# Fitting an antibody to the helical face of a bacterial ATPase

How do you grip a surface that is greasy in the middle and charged around the edges? That is the problem posed by this site on a Rhodobacterales ATPase of the T2SS/T4P/T4SS family. Its helices display hydrophobic side chains among glutamates, and a neighboring loop offers a proline and an arginine. A binder has to cover the nonpolar surface without stranding those charges away from water.

All structures and outcomes here are computed, with each mutation judged by modelling rather than measurement.

The target, possibly one domain of the full protein: MKPTLQKLSPDVEFLDVIKEAIRMKENILVSAHDDADRIGFVDACLMYLAEVEPDEHCIILEDAAALHVTSSKMIKRTASEGNPMEELLLAALHKPAKRIIVAEARTGEIMTVLLSAWNWSHPGGMTAIAANSVVDALTRVQRLCAQEAPRGVEALIANSLDLIVHLARGSNGPRVTELARVKCVNETFVLKEIYT

The starting antibody Fv: VH: EVQLVESGGGLVQPGGSLRLSCAASGFSVGFSYMHWVRQAPGKGLEWVASILLLKREKSYADSVKGRFTISADTSKNTAYLQMNSLRAEDTAVYYCARGFVLGPDYGFQYWGQGTLVTVSS VL: DIQMTQSPSSLSASVGDRVTITCRASQSIGDALAWYQQKPGKAPKLLIYSASDLQSGVPSRFSGSRSGTDFTLTISSLQPEDFATYYCQQLYNSGSLVTTFGQGTKVEIK

Modelled complex:
Amino acid sequence: MKPTLQKLSPDVEFLDVIKEAIRMKENILVSAHDDADRIGFVDACLMYLAEVEPDEHCIILEDAAALHVTSSKMIKRTASEGNPMEELLLAALHKPAKRIIVAEARTGEIMTVLLSAWNWSHPGGMTAIAANSVVDALTRVQRLCAQEAPRGVEALIANSLDLIVHLARGSNGPRVTELARVKCVNETFVLKEIYT
Amino acid sequence: EVQLVESGGGLVQPGGSLRLSCAASGFSVGFSYMHWVRQAPGKGLEWVASILLLKREKSYADSVKGRFTISADTSKNTAYLQMNSLRAEDTAVYYCARGFVLGPDYGFQYWGQGTLVTVSS
Amino acid sequence: DIQMTQSPSSLSASVGDRVTITCRASQSIGDALAWYQQKPGKAPKLLIYSASDLQSGVPSRFSGSRSGTDFTLTISSLQPEDFATYYCQQLYNSGSLVTTFGQGTKVEIK
């Protein structure tokens, strides 16, 4: 049995922010060092989404079939050599899904196109990145997007990305340890960490 | 390590047809604007056509509308220019170019080497 | 269609000279203008985008500016490797991208 969102976010204030972000179609970046922790948290968020919005059409793209969430409204697609993530994302953007989730955005092209699509037409998305903190996660997203534009990536990121959730391992396994919102002021990021 | 390699140029008679290919590497043709720009011998640059598969957009210069078709195939990561009803004034070196993902107004950062098309009887 | 009128058609200058090249757009395009350098037998190279922003790897002696629909490329101190033809390009997107180049300016070293 995969951990519930409540098990991964035992702090009630953090849990309430995450649940509201999912319900309010906020765009979420999941950050953790370990692949299993990122996958587990994305899975827990999607299970919650399927419970509270059972009619919400979602397309979920993954590099490997690792997510366990199932719903008649959630269509999962797995990348392969003949059908890479770029082709899956291109196809997903031409379908009538409400939300587009990429289990982990690994390239500048995928991250940049995903953020743009979330901002313009597909709010309520989610992706993950390997990182050691919310600050590190934001820096890594910026570095990926900078490969795809000479300037202006900070505004794109701040306008498209609503919440960063970081998990770290403690004595009882992975848990949400940092939660932050992103703003851009004078082409510079401002992280607003949420405290308990 | 973005690379663009044009091919398919050659000698063709007026009224003939030719298909140019632009093989891309280091990025996906599905997410970037892809452009064709031509240069007649001793003359300046002339934009010919653009495609963005992401948004299903194509555009053409007035001089080639109805005769040329731009397309792209993501499975081969290649853009194409189908040229029909060729005229002597279509004689040029044809360049393939890629713009930035985030904006067509950032100019054309990457160019191929060009392929020569000669339209002559 | 938006026409770009580039001037002069050619110029000669000495190493160290300040060189200016202008383009005029037939209508407002905001800052949607790029400048390119092309050497004989080579593909064009992007110098300036968004009217005034220097492309990575381009020497700081190159600069661009806008006044209304008039755009200027300046080379502050001409170097021997700057012998080339220069083109402006409008990139105004009003719903679809239709772009045009100026006719070019050949810069010759005296």
């Amino acid at each position: 049995m995969k951990p519930t969102l409540q098990k991964l976010s035992p702090d009630v204030e953090f849990l309430d922010v995450i649940k509201e972000a999912i319900r309010m179609k906020e765009n979420i970046l999941v950050s953790a060092h370990d692949d299993a922790d990122r996958i587990g948290f994305v899975d827990a968020c999607l299970m919650y989404l399927a419970e509270v919005e059972p009619d919400e059409h979602c397309i979920i793209l993954e590099d490997a079939a690792a997510l366990h969430v199932t719903s008649s409204k959630m269509i999962k697609r797995t990348a392969s050599e003949g059908n890479p993530m770029e082709e899956l994302l291109l196809a997903a953007l031409h379908k009538p899904a409400k939300r587009i989730i990429v289990a982990e955005a690994r390239t500048g092209e995928i991250m940049t196109v995903l953020l743009s699509a979330w901002n313009w037409s597909h709010p309520g998305g989610m992706t993950a990145i390997a990182a050691n903190s919310v600050v590190d996660a934001l820096t890594r997203v910026q570095r990926l997007c900078a490969q795809e534009a000479p300037r202006g990536v900070e505004a794109l990121i701040a306008n498209s990305l609503d919440l960063i959730v970081h998990l770290a391992r403690g004595s009882n396994g992975p848990r949400v340890t940092e939660l932050a919102r992103v703003k851009c002021v004078n082409e510079t990021f401002v992280l607003k960490e949420i405290y308990t | 390590e973005v690379q663009l390699v044009e091919s398919g140029g050659g000698l063709v008679q007026p009224g003939g047809s030719l298909r140019l290919s632009c093989a891309a590497s280091g990025f996906s043709v599905g997410f970037s604007y892809m452009h064709w720009v031509r240069q007649a011998p001793g003359k300046g640059l002339e934009w010919v056509a653009s495609i963005l598969l992401l948004k299903r957009e194509k555009s053409y210069a007035d001089s080639v509308k109805g005769r040329f078709t731009i397309s792209a195939d993501t499975s081969k990561n290649t853009a194409y220019l189908q040229m029909n009803s060729l005229r002597a004034e279509d004689t040029a070196v044809y360049y393939c170019a890629r713009g930035f993902v985030l904006g067509p107004d950032y100019g054309f950062q990457y160019w191929g080497q060009g392929t020569l098309v000669t339209v002559s009887s | 269609d938006i026409q770009m009128t580039q001037s002069p058609s050619s110029l000669s200058a000495s190493v160290g000279d300040r060189v200016t090249i202008t383009c005029r757009a037939s209508q407002s395009i905001g800052d949607a203008l790029a400048w390119y350098q092309q050497k004989p037998g080579k593909a064009p190279k992007l110098l300036i985008y968004s009217a005034s922003d220097l492309q990575s790897g381009v020497p700081s002696r190159f600069s661009g500016s806008r006044s209304g629909t008039d755009f200027t490329l300046t080379i502050s101190s001409l170097q021997p490797e700057d012998f080339a033809t220069y083109y402006c390009q409008q990139l105004y997107n009003s719903g679809s991208l239709v772009t045009t180049f100026g006719q070019g300016t050949k810069v010759e070293i005296k």

HC and LC mark the antibody's heavy and light chains, each numbered sequentially rather than by an antibody scheme. At the outset, HC Phe31 lies among target Glu86, Leu89, Leu90, Glu109, Ile110 and Val113, while HC CDR3 and LC CDR2 approach the target's Glu148 to Arg151 stretch. Each variant is built on and compared with the reference, the best design so far.

## 1. Two side chains in HC CDR3

We begin with HC Leu102Met/Tyr106Ile, which leaves the prediction essentially level. Methionine meets the same target residues as leucine, Thr112, Ala149 and Leu156, and isoleucine replaces tyrosine against target Pro150. One nonpolar contact apparently serves as well as another here, and we keep the starting design.

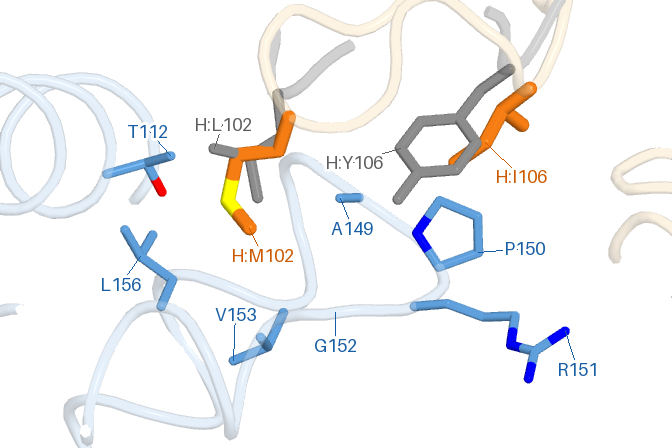
HC Leu102Met/Tyr106Ile near target Thr112, Ala149, Pro150 and Leu156, with old side chains gray, new ones orange and target residues blue. Dashes in these pictures mark polar contacts in a single prediction; some don't hold up in repeat predictions, and the text doesn't count them.

## 2. Aromatic rings in HC CDR3

With HC Val101Phe/Tyr106Trp, the modelled interface improves greatly. The valine rested against target Glu148, whereas phenylalanine reaches a different patch, formed by target Thr112, Val113, Ser116 and Trp120. HC Trp106 keeps the contact with target Pro150 and adds Ala149, which HC Leu102 gives up. Meanwhile, HC Phe100 picks up target Glu148.

Broad rings can shield more nonpolar surface from water, a plausible source of the gain, though we cannot divide the credit between the mutations. Both enter the reference.

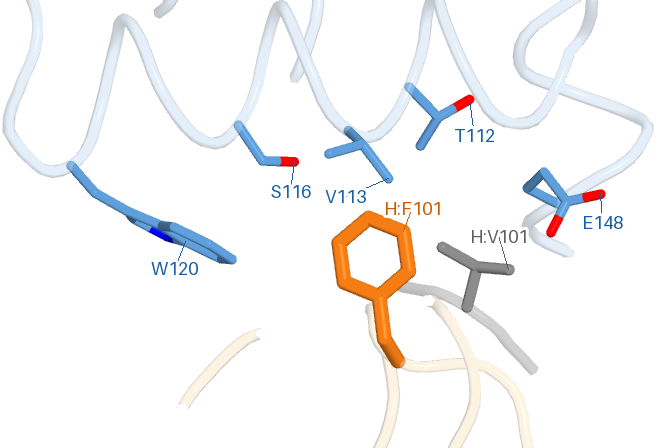
HC Val101Phe with target Thr112, Val113, Ser116, Trp120 and Glu148.

## 3. HC CDR1 and CDR2 together

HC Gly30Leu/Leu54Met is strongly disfavored by the calculation. In the reference, HC Gly30 just grazes target Leu90, while HC Leu54 lies against target Val113 and Trp120 and hydrogen-bonds to His94 through its backbone. The variant yields no reliable binding geometry, so we have no new contacts to read. Crowding at the former glycine is one possibility, and a poorer fit of methionine is another.

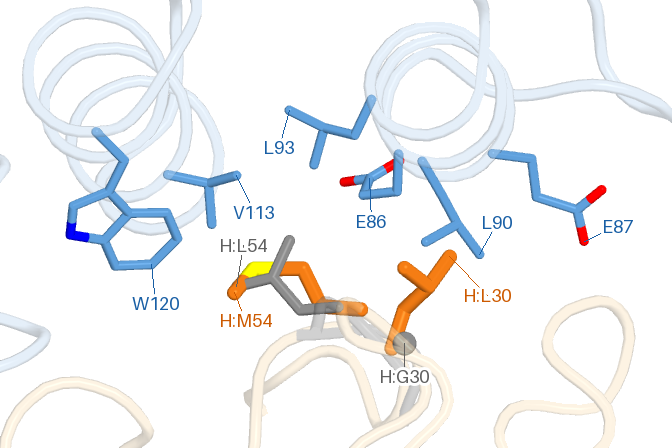
HC Gly30Leu/Leu54Met with target Glu86, Glu87, Leu90, Leu93, Val113 and Trp120.

## 4. Acidic residues in HC CDR2

HC Leu53Glu/Arg56Glu comes out neither ahead nor behind in the prediction. HC Glu53 preserves a backbone hydrogen bond to target His94, and HC Glu56 leans on that histidine as the arginine did. Elsewhere, HC Ser28 gains a hydrogen bond to target Glu109, and HC Thr74 reaches target Leu90. Even a charge reversal passes unnoticed, suggesting that these contacts depend little on side-chain identity. The reference stands.

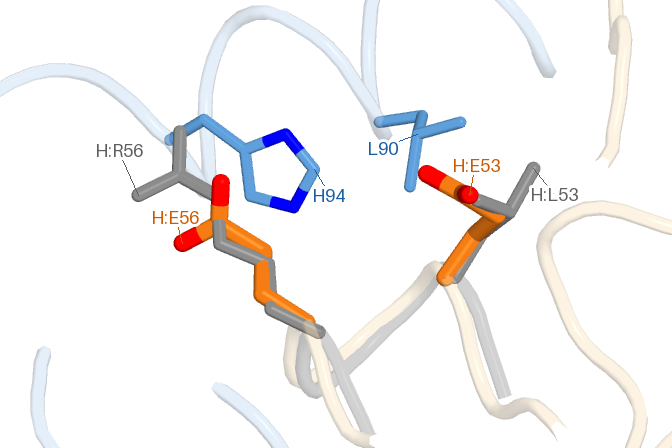
HC Leu53Glu/Arg56Glu beside target Leu90 and His94.

## 5. Moving a glycine in HC CDR1

HC Ser28Gly/Gly30Arg is predicted to destabilize the complex severely. Locally, the arginine looks attractive: it touches target Glu86, Glu87 and Leu90 and forms a salt bridge with Glu87. But HC Ser28 had contacted target Glu86 and made a backbone hydrogen bond to Glu109, and glycine merely brushes Glu109.

The losses spread further. HC Leu53 and HC Ser75 lose their backbone hydrogen bonds to target His94 and Glu87, respectively, and HC Leu54 leaves target Val113. The new salt bridge seems to come at the price of a disturbed fit.

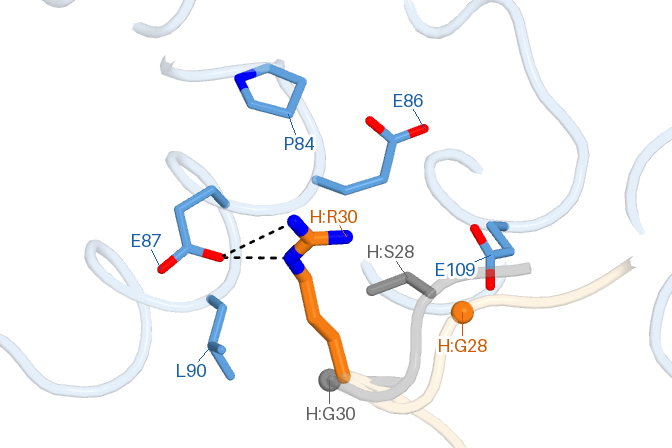
HC Ser28Gly/Gly30Arg with target Pro84, Glu86, Glu87, Leu90 and Glu109.

## 6. Tyrosines in the light chain

LC Asp53Tyr/Asn93Tyr comes out ahead in the prediction. In CDR2, the aspartate formed a salt bridge with target Arg151; tyrosine stays against that arginine and makes a hydrogen bond instead. An aromatic ring suits arginine's flat, charged end, and it costs less to remove from water than a carboxylate.

LC position 93, in CDR3, has no persistent target contact before or after. That makes LC Tyr53 the likelier contributor, but the mutations arrive together, and both are carried forward.

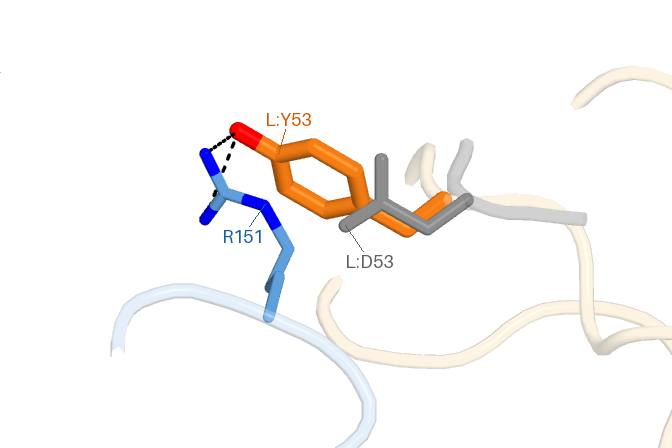
LC Asp53Tyr beside target Arg151.

## 7. Aliphatic residues in HC CDR1 and CDR2

For HC Met34Ile/Arg56Leu, the calculation shows no real preference. Neither residue at HC position 34 engages the target consistently, and leucine takes the arginine's place against target His94. That contact appears not to need a positive charge. We retain the reference.

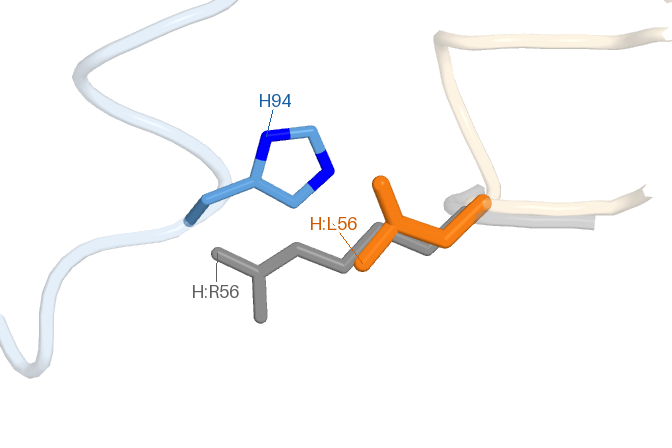
HC Arg56Leu next to target His94.

## 8. A proline and an aspartate

HC Leu53Pro/LC Ser94Asp leaves the modelled interface about as good as before. In the current reference, HC Leu53 only skims target Leu90 and His94, and proline does likewise. LC position 94 has no lasting contact either way.

Nearby contacts reshuffle. HC Thr74 shifts its packing from target Glu87 to Leu90, HC Ser75 loses its backbone bond to target Glu87, and HC Ser28 gains a hydrogen bond to target Glu109. These changes may offset one another, and neither mutation is kept.

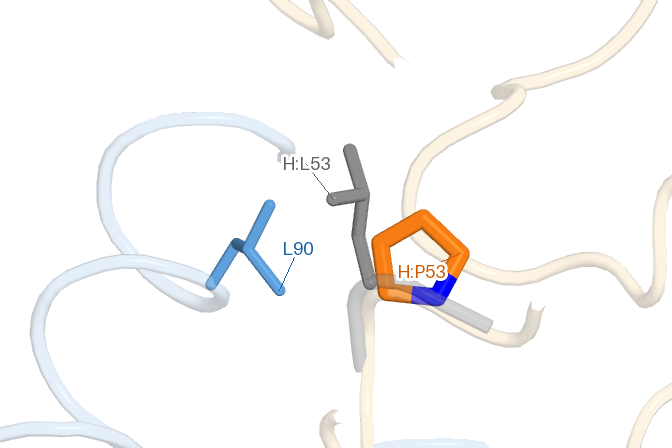
HC Leu53Pro near target Leu90.

## 9. Both CDR3 loops

The pair HC Pro104Thr/LC Ser94Asp makes little difference to the prediction. Neither position holds a steady contact with the target, before or after. Removing a proline can loosen a loop, but no such cost shows here, and the reference is unchanged.

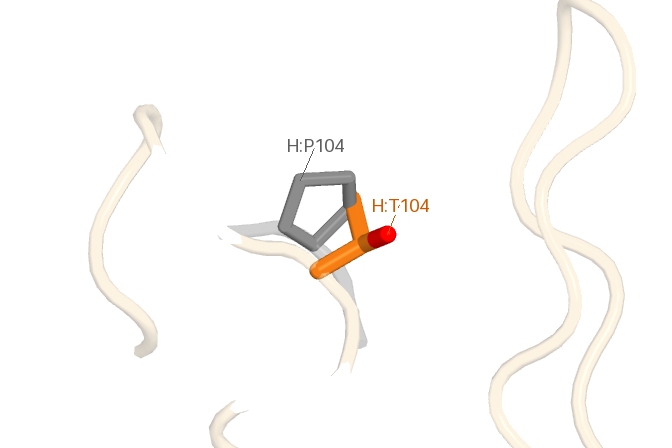
HC Pro104Thr, with no target residue close enough to be drawn.

## 10. A larger ring in HC CDR1

HC Tyr33Trp/Arg56Leu is neither favored nor disfavored by the calculation. Tryptophan finds no consistent partner on the target, just as tyrosine found none, and HC Leu56 again rests on target His94. A bigger ring presumably helps only where it has a surface to cover. We adopt neither mutation.

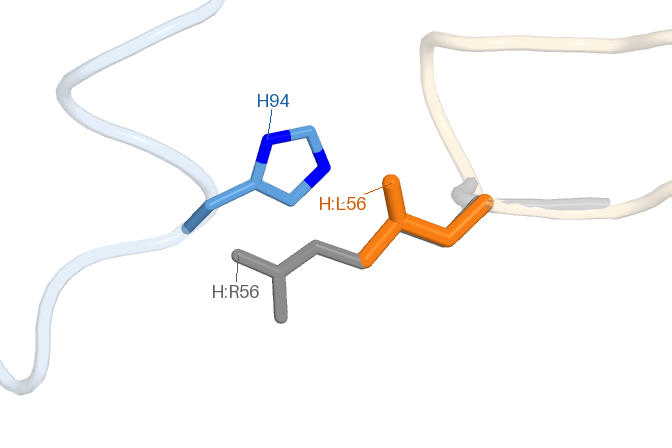
HC Arg56Leu against target His94.

## 11. Back to HC positions 30 and 54

With HC Gly30Asp/Leu54Phe, the modelled interface deteriorates sharply. The model cannot place the binder with confidence, so we cannot say what replaces the glycine's light touch on target Leu90 or the leucine's packing against target Val113 and Trp120. Aspartate would bring bulk and negative charge close to target Glu86 and Glu87, and phenylalanine might overfill the leucine's space. Either could be responsible.

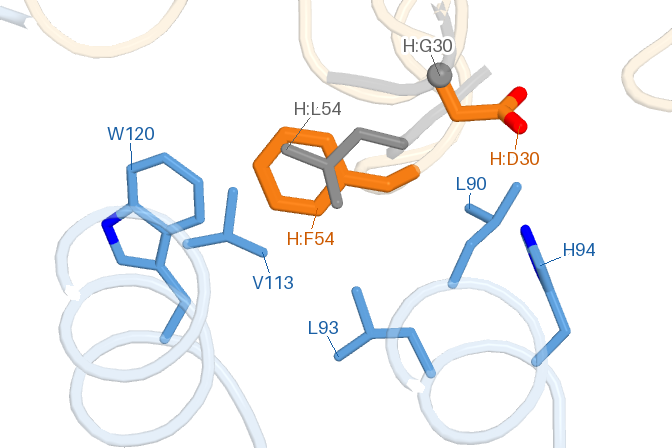
HC Gly30Asp/Leu54Phe with target Leu90, Leu93, His94, Val113 and Trp120.

## 12. A proline and a glycine

HC Leu53Pro/LC Ser96Gly ends up even with the reference in the prediction. Where leucine was only marginally in contact, the proline's backbone now hydrogen-bonds to target His94. HC Ser28, Thr74 and Ser75 reshuffle as in variant 8, while LC position 96 stays without a stable contact. An extra hydrogen bond need not mean a net gain, and the reference holds.

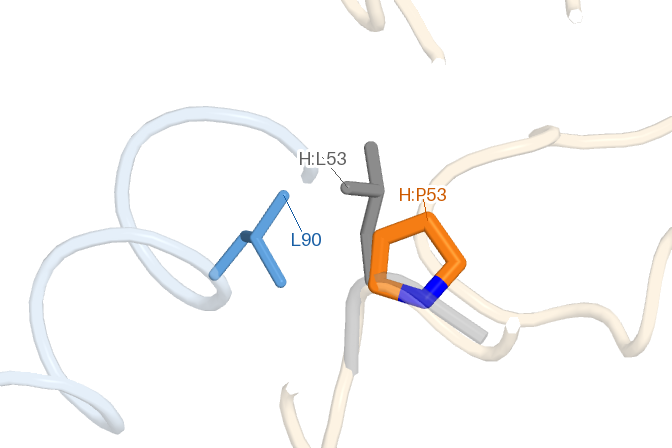
HC Leu53Pro beside target Leu90.

## 13. HC CDR2 and LC CDR3

HC Arg56Ile/LC Tyr93Gln has no appreciable effect on the predicted complex. Isoleucine maintains the contact with target His94, and glutamine, like tyrosine, makes no regular target contact. We keep the reference, but learn something: LC Tyr93 looks dispensable, which strengthens the case for LC Tyr53 in variant 6.

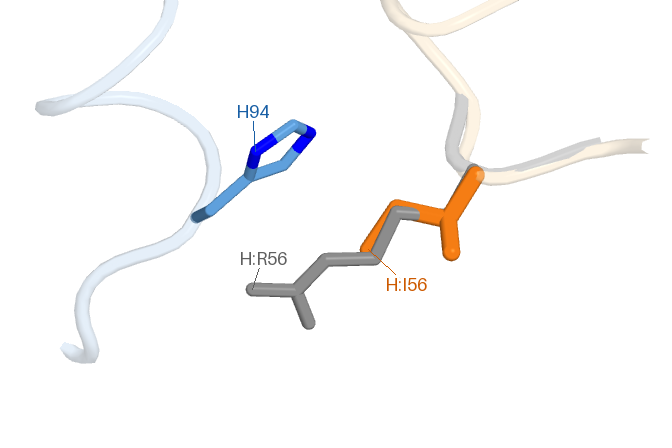
HC Arg56Ile next to target His94.

## 14. A hydroxyl in HC CDR3

HC Phe101Tyr/LC Ser94Asp falls behind in the prediction. Tyrosine still lies against target Val113 and Trp120, but its relationship with target Thr112 and Ser116 changes from packing to hydrogen bonding, with bonds to Ser116 and to the backbone of Thr112 and Val113. HC Leu54 also loses target Val113.

LC Asp94 again makes no steady contact, and it was tolerated in variants 8 and 9, so suspicion falls on the tyrosine. Its hydrogen bonds may not repay the cost of taking a hydroxyl out of water and disturbing the packing. Phenylalanine stays.

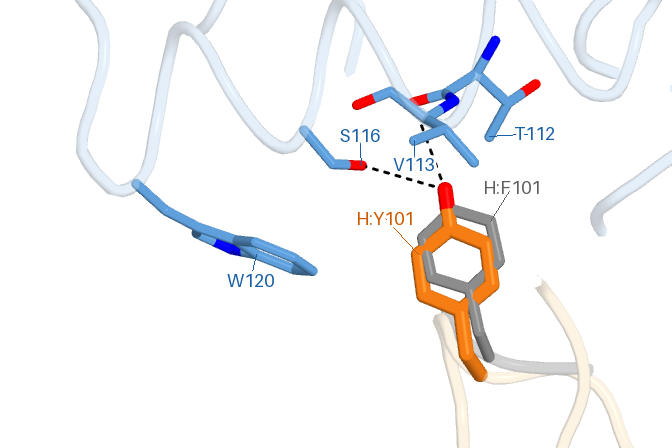
HC Phe101Tyr with target Thr112, Val113, Ser116 and Trp120.

## 15. Smaller side chains in HC CDR2 and CDR3

The calculation treats HC Arg56Leu/Phe100Ser much like the reference. Leucine keeps the contact with target His94. Serine scarcely reaches target Glu148, where phenylalanine had rested, but HC Leu102 now contacts target Glu148 and Ala149, perhaps compensating. So not every ring in this loop appears essential. The variant is not carried forward.

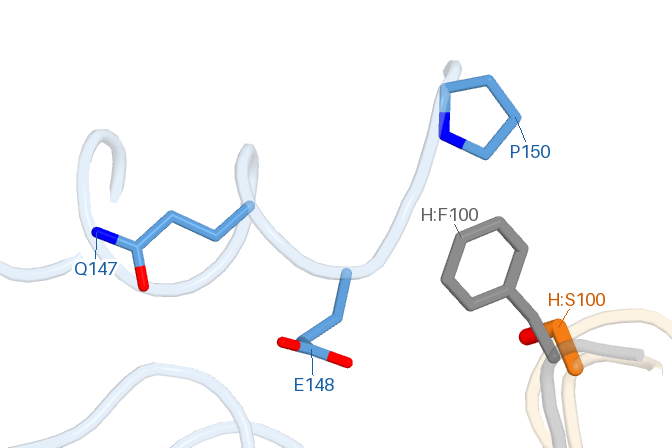
HC Phe100Ser near target Gln147, Glu148 and Pro150.

## 16. HC CDR1 and CDR3 together

HC Gly30Arg/Leu102Val comes out far behind in the prediction. No dependable arrangement of the complex emerges. Valine might fall short of target Thr112 and Leu156, which leucine reaches and methionine also reached. However, every replacement of HC Gly30, whether nonpolar, acidic or basic, has accompanied a large loss. Too little room beside target Leu90, or a backbone shape that needs glycine, would fit them all, although the position was never changed alone.

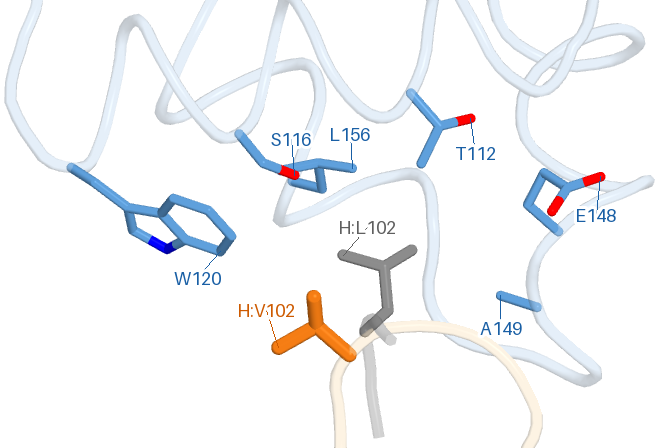
HC Leu102Val, laid onto the earlier design's pose, with target Thr112, Ser116, Trp120, Glu148, Ala149 and Leu156.

## What this target wants

The best design is variant 6, carrying HC Val101Phe/Tyr106Trp and LC Asp53Tyr/Asn93Tyr. It is far ahead of the start in the prediction, and its interface is modelled with confidence.

Its sequence: VH: EVQLVESGGGLVQPGGSLRLSCAASGFSVGFSYMHWVRQAPGKGLEWVASILLLKREKSYADSVKGRFTISADTSKNTAYLQMNSLRAEDTAVYYCARGFFLGPDWGFQYWGQGTLVTVSS VL: DIQMTQSPSSLSASVGDRVTITCRASQSIGDALAWYQQKPGKAPKLLIYSASYLQSGVPSRFSGSRSGTDFTLTISSLQPEDFATYYCQQLYYSGSLVTTFGQGTKVEIK

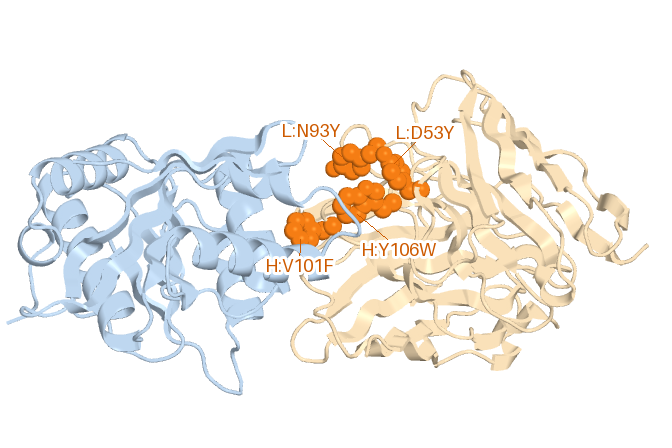
The final complex, with the target pale blue, the binder pale orange and side chains that differ from the start as orange spheres.

The predictions favor nonpolar coverage of the helices. HC Phe31 sits against target Leu89, Leu90, Ile110 and Val113, while HC Phe101 and HC Leu54 share target Val113 and Trp120. Leucine or methionine at HC position 102 reaches target Thr112 and Leu156.

At the target's loop, they favor aromatics: HC Trp106 over Ala149 and Pro150, and LC Tyr49 and LC Tyr53 against Arg151. Polar contacts line the edges, with HC Arg98 pairing with target Glu148, HC Ser28 bonding to target Glu109, and HC Thr74 and Ser75 to target Glu87. These residues, like HC Phe31 and LC Tyr49, were either never varied or never varied alone, so their importance is inferred from the structure.

HC positions 53 and 56 tolerate varied chemistry, and changes away from the interface offer little. The predictions argue against a side chain at HC position 30, a hydroxyl on the ring at HC position 101, and any new salt bridge or hydrogen bond that costs the surrounding fit.